The target is the ubiquitin-like protein YukD from Bacillales.

Target sequence: MYIEVTVDLSHYDAEEFDLRLSDFHSIKKMIDIAWQARSISERQREGHWVRVVNKQTAFPGYLTLAECGITTGDRLEIL

Starting antibody Fv, numbered sequentially along each chain: VH: EVQLVESGGGLVKPGGSLKLSCAASGFTFSEYYMSWVRQTPEKRLEWVAMINDSGGQTYYPDSVKGRFTISRDNAKNTLYLQMSSLRSEDTAMYYCARTRSDGSFAYWGQGTLVTVSS VL: DIQMTQSPASQSASLGESVTITCLASQTIGDDLAWYQQKPGKSPQLLIYAADKRKDGVPSRFSGSGSGTKFSFKISSLQAEDFVSYYCQQYDSLPFTFGGGTKLEIK

The two are predicted to dock like this:
């Protein structure tokens, strides 16, 4: 199922954006998309963690968006 | 020092149920993801369950989904595995493991043996 | 599911020699690979994570390398206690999966 999320890249000094993608994708894949979209050269941190800000829950990169219950309207802070 | 001590293993008939426990000490248990990993008589290792730090999220491979339930009691520093509808292929040494932030397993208990036999 | 193919299943070597064990992943896993040692009657113990990073306290004779789909684990200058079993594990995605193991035997 396609969902739309806000990707917060403030820890990497990059502008946030809205991203529409399939929830079959892993959190790691979503972070890879964000890296490409903002041309980030800094290395991703160990475990590829994301905080779902509106739910105050963090998840590691080996989970899919669907496995985490991430859905349209969620704000994802890349840690 | 990190310690993980499993208990509750034993002999059970096919279709039966068994609940394993893992007592944790030497770390702040409530801050870590925990897993159960089993080792078959053929020495193959298989991950069978994971639970997040709060206990609100659980994960299983298809081989045990619907039959096994991982849970934790953070007040008692204890991890559990409830097994039901047991099959002969569930015969294994069951290890409690602390799951690293990356998904690897840095600390393991000594295991508890589960034998499923007629 | 990601299949991990570990080879060889067993290997003989002499004290002081070096050995290399390989794991092949059925799809790319980046560097999300760990290596474990298991002594008889004991649980597995983590030696290497992130393909090439040694866990604190692991002797420098143990090393790992590789990325993507092909990974190697090397033991230099084999000691008597090293003749035990070794496993790789991918943690790129659930379910986590292990290689079939390698038993290292003294000649």
């Amino acid at each position: 199922m396609y969902i739309e999320v806000t990707v917060d890249l403030s820890h990497y000094d990059a502008e946030e954006f809205d991203l529409r993608l399939s929830d079959f994708h892993s959190i790691k894949k979503m972070i890879d998309i964000a890296w490409q979209a903002r041309s980030i050269s800094e290395r991703q941190r160990e475990g590829h963690w994301v905080r779902v800000v509106n739910k105050q829950t963090a998840f590691p990169g080996y989970l899919t968006l669907a496995e985490c219950g991430i859905t349209t309207g969620d704000r994802l802070e890349i840690l | 020092e990190v310690q993980l001590v499993e208990s509750g293993g034993g002999l059970v008939k096919p279709g039966g149920s068994l609940k394993l426990s893992c007592a944790a000490s030497g770390f702040t248990f409530s801050e870590y993801y925990m897993s159960w990993v089993r080792q078959t008589p053929e020495k193959r290792l298989e991950w069978v369950a994971m639970i997040n730090d709060s206990g609100g999220q659980t994960y299983y491979p298809d081989s045990v989904k619907g039959r096994f339930t991982i849970s934790r009691d953070n007040a008692k520093n204890t991890l559990y595995l409830q097994m039901s509808s047991l099959r002969s292929e569930d015969t294994a040494m069951y290890y409690c493991a602390r799951t690293r932030s990356d998904g690897s397993f840095a600390y393991w208990g000594q295991g508890t043996l589960v034998t499923v036999s007629s | 599911d990601i299949q991990m193919t570990q080879s060889p299943a067993s290997q003989s070597a002499s004290l002081g020699e070096s050995v290399t064990i390989t794991c092949l992943a059925s799809q790319t896993i980046g560097d999300d690979l760990a290596w474990y040692q298991q002594k008889p009657g004991k649980s597995p113990q983590l030696l290497i994570y992130a393909a090439d990073k040694r866990k604190d306290g692991v002797p420098s004779r143990f090393s790992g390398s590789g990325s993507g789909t092909k990974f190697s684990f090397k033991i230099s200058s084999l000691q008597a206690e090293d003749f035990v079993s070794y496993y790789c594990q991918q943690y790129d995605s659930l379910p986590f999966t292990f290689g079939g193991g390698t038993k290292l035997e003294i000649k």

Every structure and binding outcome described here comes from computation, and none has been measured in an experiment.

What does light L94T, in CDR-L3, do to the starting design?

Result: Predicted affinity falls sharply. Light Leu94 rests against target Tyr62 and Leu63, and with threonine in its place the antibody cannot be placed reliably on the target. A shorter, partly polar side chain probably covers this hydrophobic patch poorly. The starting sequence remains the working design, on which each mutant is built until one outranks it.

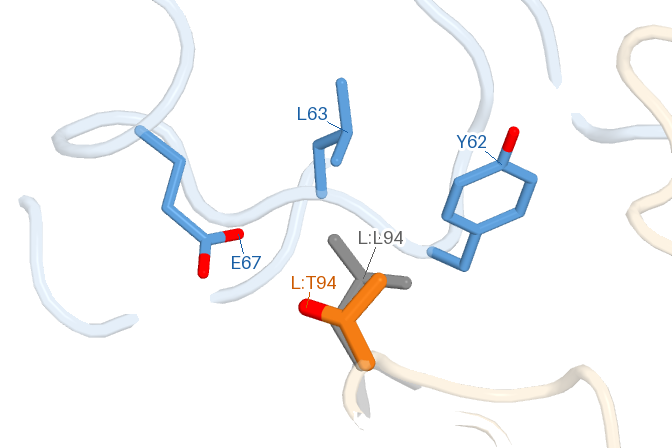
Light L94T is overlaid on the earlier pose, with the old side chain gray, the new one orange and target Tyr62, Leu63 and Glu67 blue. Only one of the repeated predictions is pictured each time, with dashes for its possible hydrogen bonds; only those that persist from model to model count as bonds in the text.

How does light Y91H, also in CDR-L3, fare?

Result: The mutant ranks higher and becomes the working design. Histidine, like the tyrosine before it, only grazes target Tyr62. Elsewhere, light Asp92 gains a backbone hydrogen bond to target Lys28, and heavy Asp102 stops pressing against target Glu46, although the two negative charges stay close. Any benefit therefore seems to be indirect.

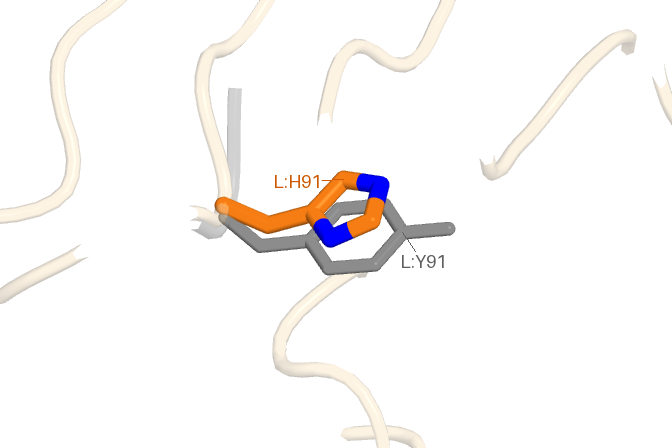
Light Y91H is shown with no target residue close enough to be drawn.

What happens with heavy Y33L in CDR-H1?

Result: This substitution is expected to reduce affinity greatly. Heavy Tyr33 lies against target Trp49 and Pro60, whereas leucine merely brushes target Tyr62. The light chain gains polar contacts with target Lys28, Arg43 and His48 but loses its Asp92 backbone hydrogen bond. The gains apparently cannot replace an aromatic ring fitted against tryptophan and proline.

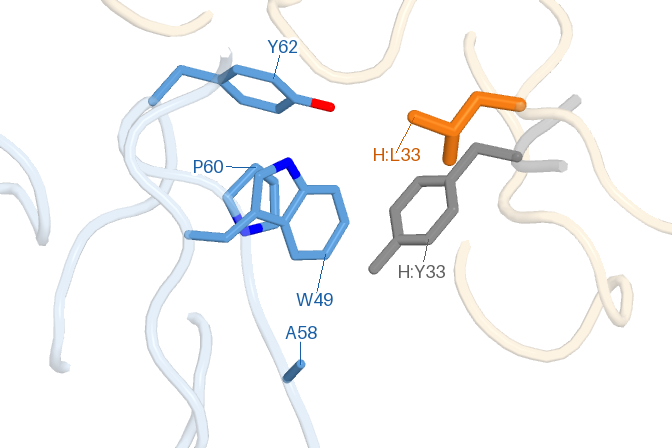
Heavy Y33L appears with target Trp49, Ala58, Pro60 and Tyr62.

What about a small polar side chain there, heavy Y33N?

Result: The mutant ranks lower than the working design. Asparagine also gives up target Trp49 and Pro60 for a faint touch on target Tyr62. Among other shifts, light Asp31 gains a salt bridge to target Arg43, while light Leu94 comes off target Leu63. The missing ring is again the likely cost, though the contacts do not explain why asparagine hurts less than leucine.

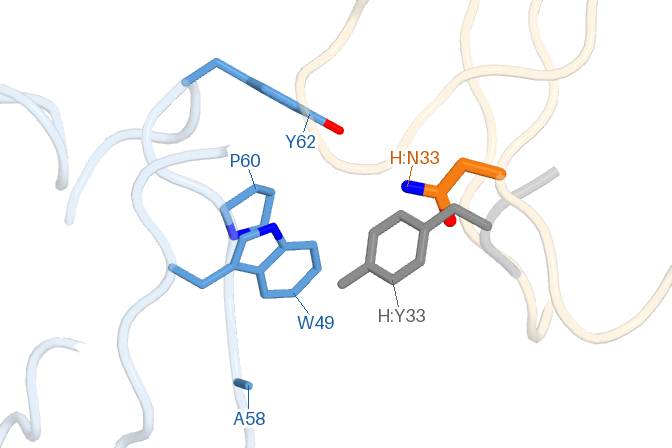
Heavy Y33N is drawn beside target Trp49, Ala58, Pro60 and Tyr62.

How does light S93W, a much larger side chain in CDR-L3, compare?

Result: It is predicted to weaken binding. Light Ser93 hardly meets target Tyr62, while tryptophan settles against target Thr64, and the backbone hydrogen bond from neighbouring light Asp92 to target Lys28 disappears. Accommodating the bulky ring may cost the loop more than the new contact returns.

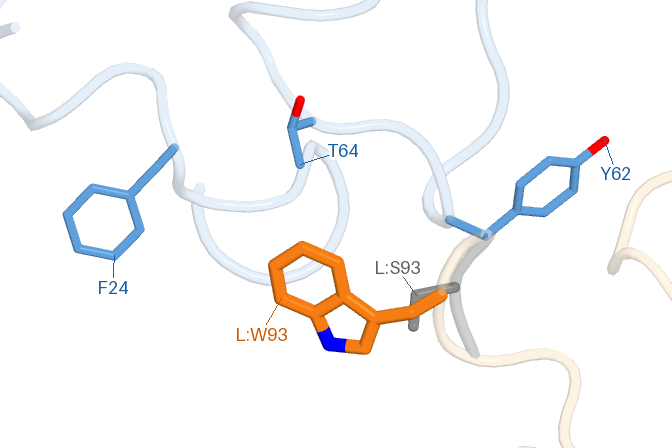
Light S93W is shown with target Phe24, Tyr62 and Thr64.

What does light S93H do at the same position?

Result: Predicted affinity is essentially unchanged, and the working design keeps serine. Histidine skims target Ser26 and Thr64 as well as Tyr62, without engaging any of them firmly. The light Asp92 backbone hydrogen bond is lost here too, which suggests that its loss alone does not explain the tryptophan result.

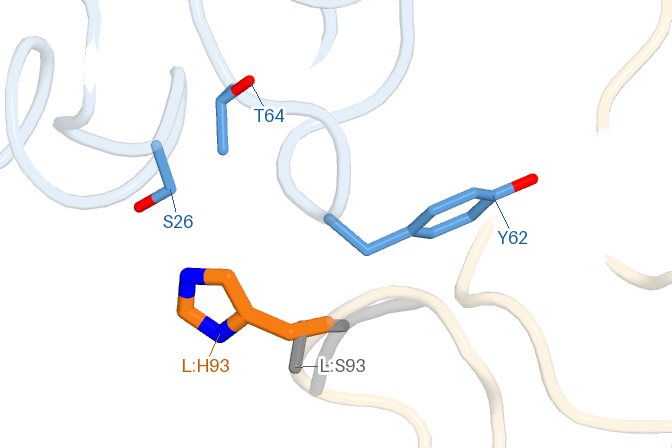
Light S93H appears with target Ser26, Tyr62 and Thr64.

What is the effect of light L94V?

Result: The mutant ranks far lower. Where leucine sits against target Tyr62 and Leu63, valine yields no dependable model of the complex. Valine is nonpolar, so polarity alone is unlikely to explain the earlier threonine result. Both replacements are shorter than leucine and branch next to the backbone, which points to reach and shape.

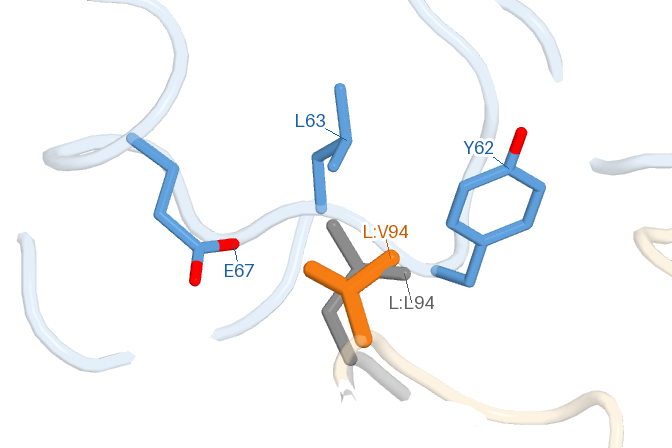
Light L94V is overlaid on the earlier pose beside target Tyr62, Leu63 and Glu67.

How does heavy R100Y, in CDR-H3, affect the design?

Result: It is expected to hurt badly. Heavy Arg100 forms a salt bridge with target Glu46, and the mutant's position on the target is uncertain. Neutral tyrosine cannot pair charges with glutamate, and removing the arginine may also leave the repulsion between heavy Asp102 and target Glu46 unbalanced.

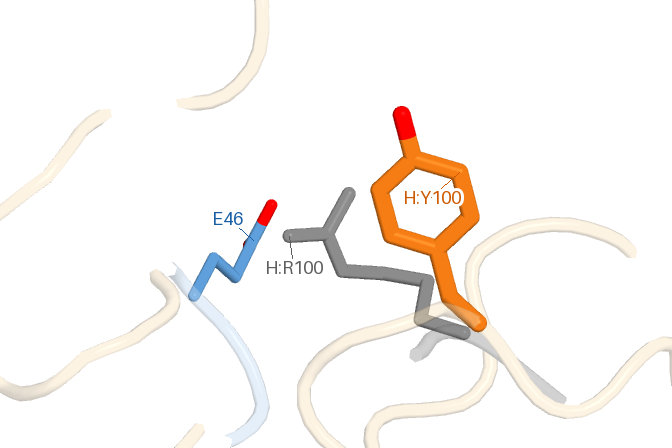
Heavy R100Y is overlaid on the earlier pose beside target Glu46.

What follows from placing a positive charge in CDR-H1 with heavy Y33K?

Result: Predicted affinity falls steeply. No trustworthy arrangement of the complex emerges, so lysine's contacts cannot be read. A flexible, charged chain is presumably a poor substitute for the flat face that tyrosine presents to target Trp49 and Pro60.

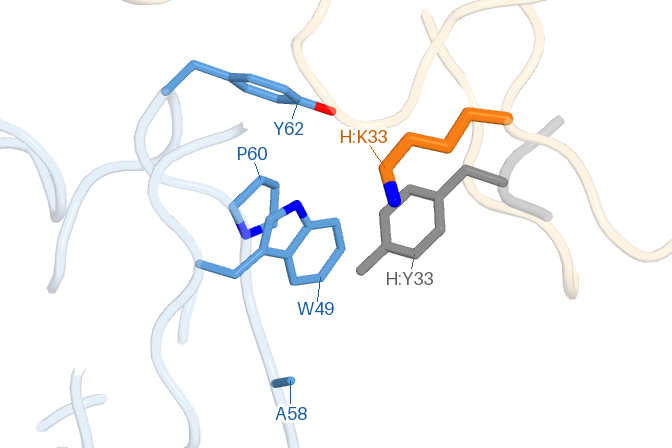
Heavy Y33K is shown with target Trp49, Ala58, Pro60 and Tyr62.

How does light F96I, in CDR-L3, fare?

Result: The substitution is expected to reduce affinity. Light Phe96 leans on target Tyr62, but isoleucine makes no lasting contact with the target. Although still hydrophobic, it probably lacks the reach and broad surface needed to meet the tyrosine ring. Heavy Gln57 gains packing against target Phe59, while light Asp92 loses its backbone hydrogen bond.

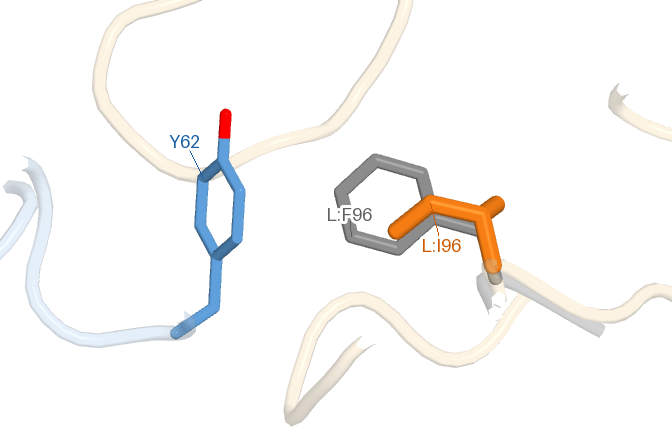
Light F96I is drawn with target Tyr62.

What does heavy G103S do in CDR-H3?

Result: It is predicted to weaken binding severely. Heavy Gly103 only just reaches target Tyr62, yet the serine mutant has no reliable bound position. So faint a contact does not explain the drop. There may be no room for a side chain, or the loop may need a backbone shape that favors glycine.

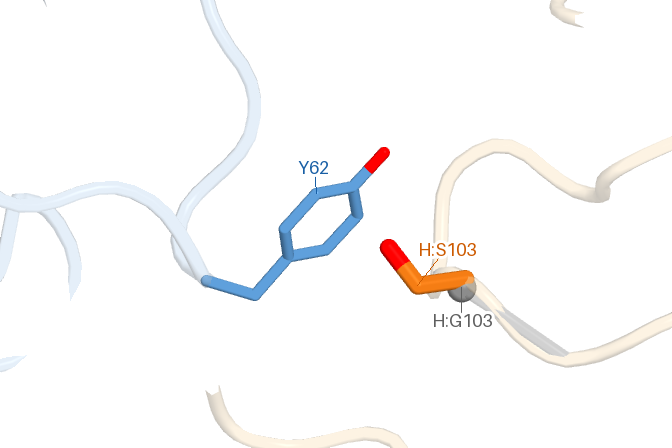
Heavy G103S is overlaid on the earlier pose beside target Tyr62.

What happens with the combination heavy D102S/light D92Y/light L94V?

Result: This mutant ranks far below the working design, and its placement is unresolved. The substitutions remove a negative charge near target Glu46, take away the aspartate that pairs with target Lys28, and shorten the leucine on target Tyr62 and Leu63. Light L94V is very costly alone and could account for the drop, so the other two cannot be judged.

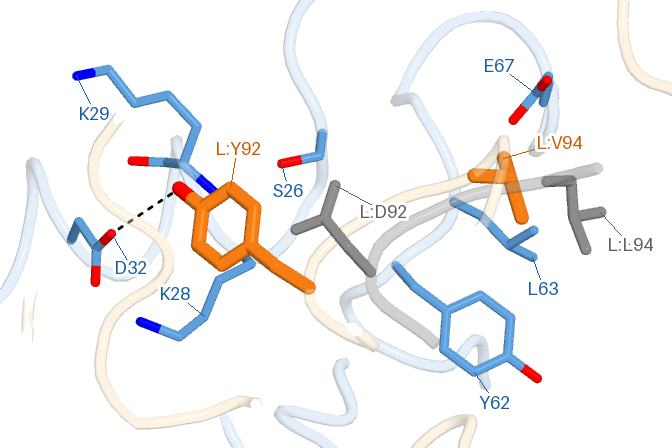
Light D92Y/L94V appears with target residues including Lys28, Tyr62, Leu63 and Glu67.

How does light L96's alternative, light F96L, compare with the working design?

Result: Predicted affinity falls. Like isoleucine, leucine loses phenylalanine's contact with target Tyr62 and finds no stable replacement, and the light Asp92 backbone hydrogen bond goes as well. Two differently branched aliphatic residues give the same outcome, suggesting that the aromatic ring's size or shape matters.

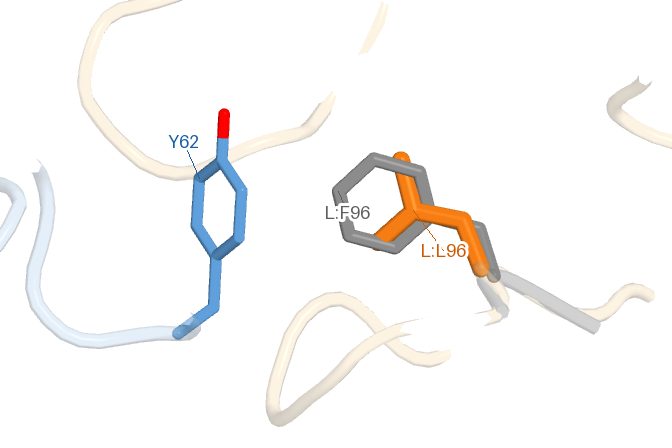
Light F96L is shown with target Tyr62.

What is the effect of heavy Y59N/heavy R100Y/light L94F?

Result: Together they are expected to reduce affinity greatly. The original residues meet target Leu63, Glu46 and the Tyr62–Leu63 patch, respectively, and the mutant complex is too uncertain to interpret. Heavy R100Y causes a large drop by itself, so this says little about asparagine at heavy 59 or phenylalanine at light 94.

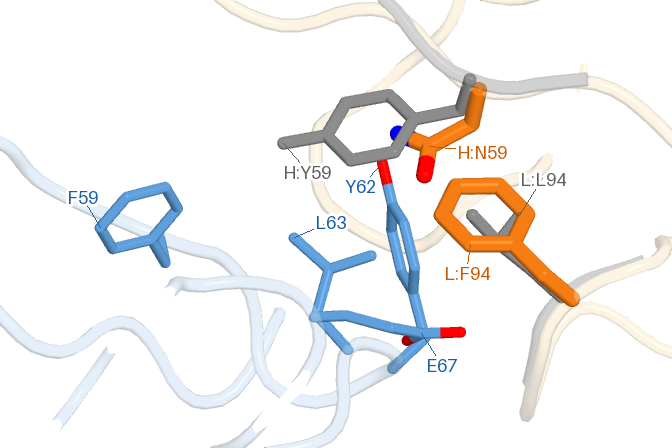
Light L94F/heavy Y59N is overlaid on the earlier pose beside target Phe59, Tyr62, Leu63 and Glu67.

What does heavy Q57N do in CDR-H2?

Result: It is expected to enhance affinity, and it joins light Y91H in the working design. Asparagine keeps the amide on a side chain one carbon shorter. Both residues make only glancing contact with target Phe59, so the contacts leave the gain unexplained.

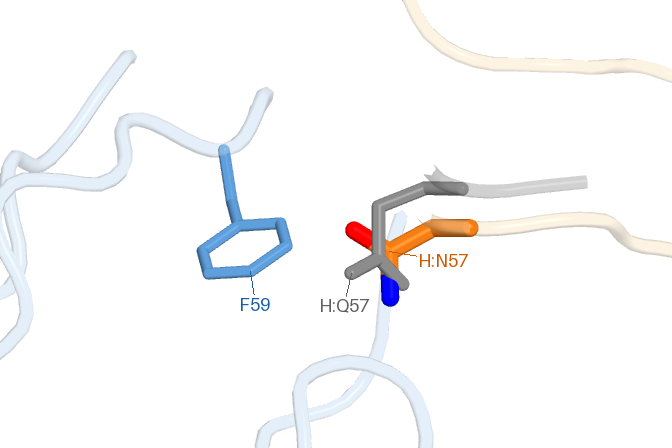
Heavy Q57N is drawn beside target Phe59.

How does heavy Y33F/heavy T99N/light S93G fare?

Result: Predicted affinity rises, and all three substitutions are carried forward. Heavy Phe33 stays against target Trp49 and Pro60, so that packing does not need tyrosine's hydroxyl. In CDR-H3, heavy Asn99 loses threonine's faint touch on target Tyr62, while light Gly93 grazes that residue as serine does.

Elsewhere, heavy Ser101 gains a hydrogen bond to target Glu46. Target Lys28 loses its salt bridges to light Asp32 and Asp92, along with the backbone hydrogen bond from the latter, so those links appear dispensable in this setting. No single substitution can be credited, since none is tested alone.

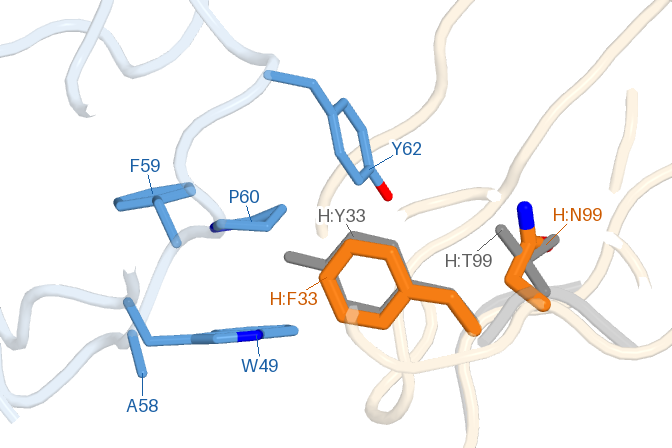
Heavy Y33F/T99N appears with target Trp49, Ala58, Phe59, Pro60 and Tyr62.

What happens with heavy Y59H in CDR-H2?

Result: The substitution is predicted to strengthen binding and enters the working design. Histidine keeps tyrosine's contact with target Leu63 and also lies against target Glu67. Nearby, heavy Asn57 now rests on target Phe59 and hydrogen bonds to the backbone of target Glu67. The smaller, polar ring may let the loop sit closer to this partly hydrophobic, partly acidic surface.

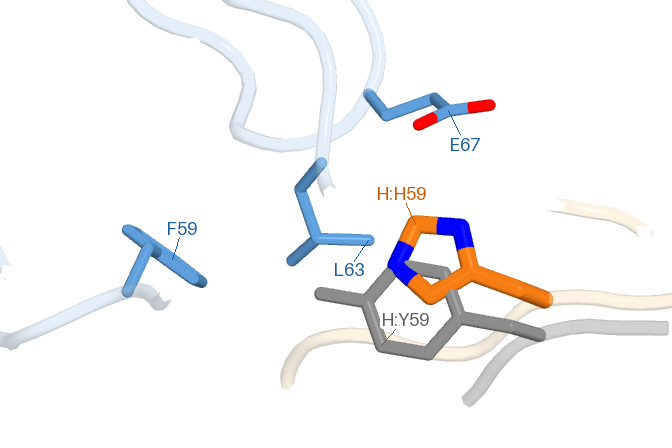
Heavy Y59H is shown with target Phe59, Leu63 and Glu67.

The best design overall carries heavy Y33F/Q57N/Y59H/T99N and light Y91H/S93G. It ranks far higher than the start, and its interface is predicted with confidence.

Final sequence: VH: EVQLVESGGGLVKPGGSLKLSCAASGFTFSEYFMSWVRQTPEKRLEWVAMINDSGGNTHYPDSVKGRFTISRDNAKNTLYLQMSSLRSEDTAMYYCARNRSDGSFAYWGQGTLVTVSS VL: DIQMTQSPASQSASLGESVTITCLASQTIGDDLAWYQQKPGKSPQLLIYAADKRKDGVPSRFSGSGSGTKFSFKISSLQAEDFVSYYCQQHDGLPFTFGGGTKLEIK

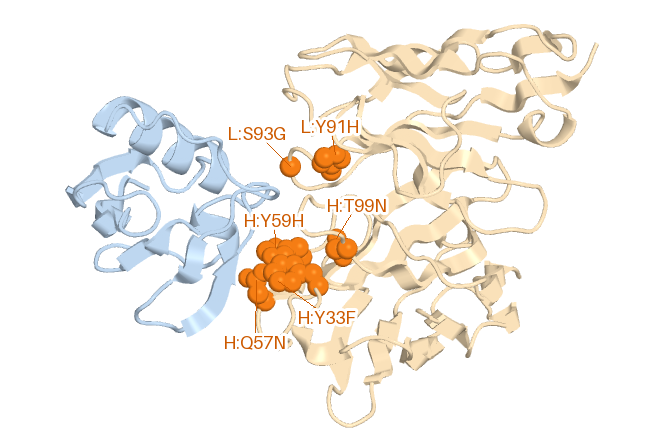
The whole final complex has the target in pale blue, the binder in pale orange and the side chains that differ from the start as orange spheres.

The predictions favor a binder that covers two largely hydrophobic patches on YukD with closely fitting side chains. Target Trp49 and Pro60 call for an aromatic ring at heavy 33, either tyrosine or phenylalanine. Target Tyr62 is met by heavy Met50, light Phe96 and light Leu94, with the leucine also reaching target Leu63.

Around these patches, the favored contacts are more polar. Heavy Arg100 supplies a positive charge for target Glu46, and heavy Ser101 hydrogen bonds to target Glu46 and Trp49. A short amide at heavy 57 and histidine at heavy 59 suit the surface formed by target Phe59, Leu63 and Glu67. Histidine is also preferred to tyrosine at light 91, despite little direct contact.

The changes to avoid, on these predictions, are nonaromatic residues at heavy 33 or light 96, short branched residues at light 94, tryptophan at light 93, and trading heavy Arg100 for tyrosine or heavy Gly103 for serine. Salt bridges to target Lys28 appear optional, and extra contacts elsewhere are not expected to make up for lost aromatic packing.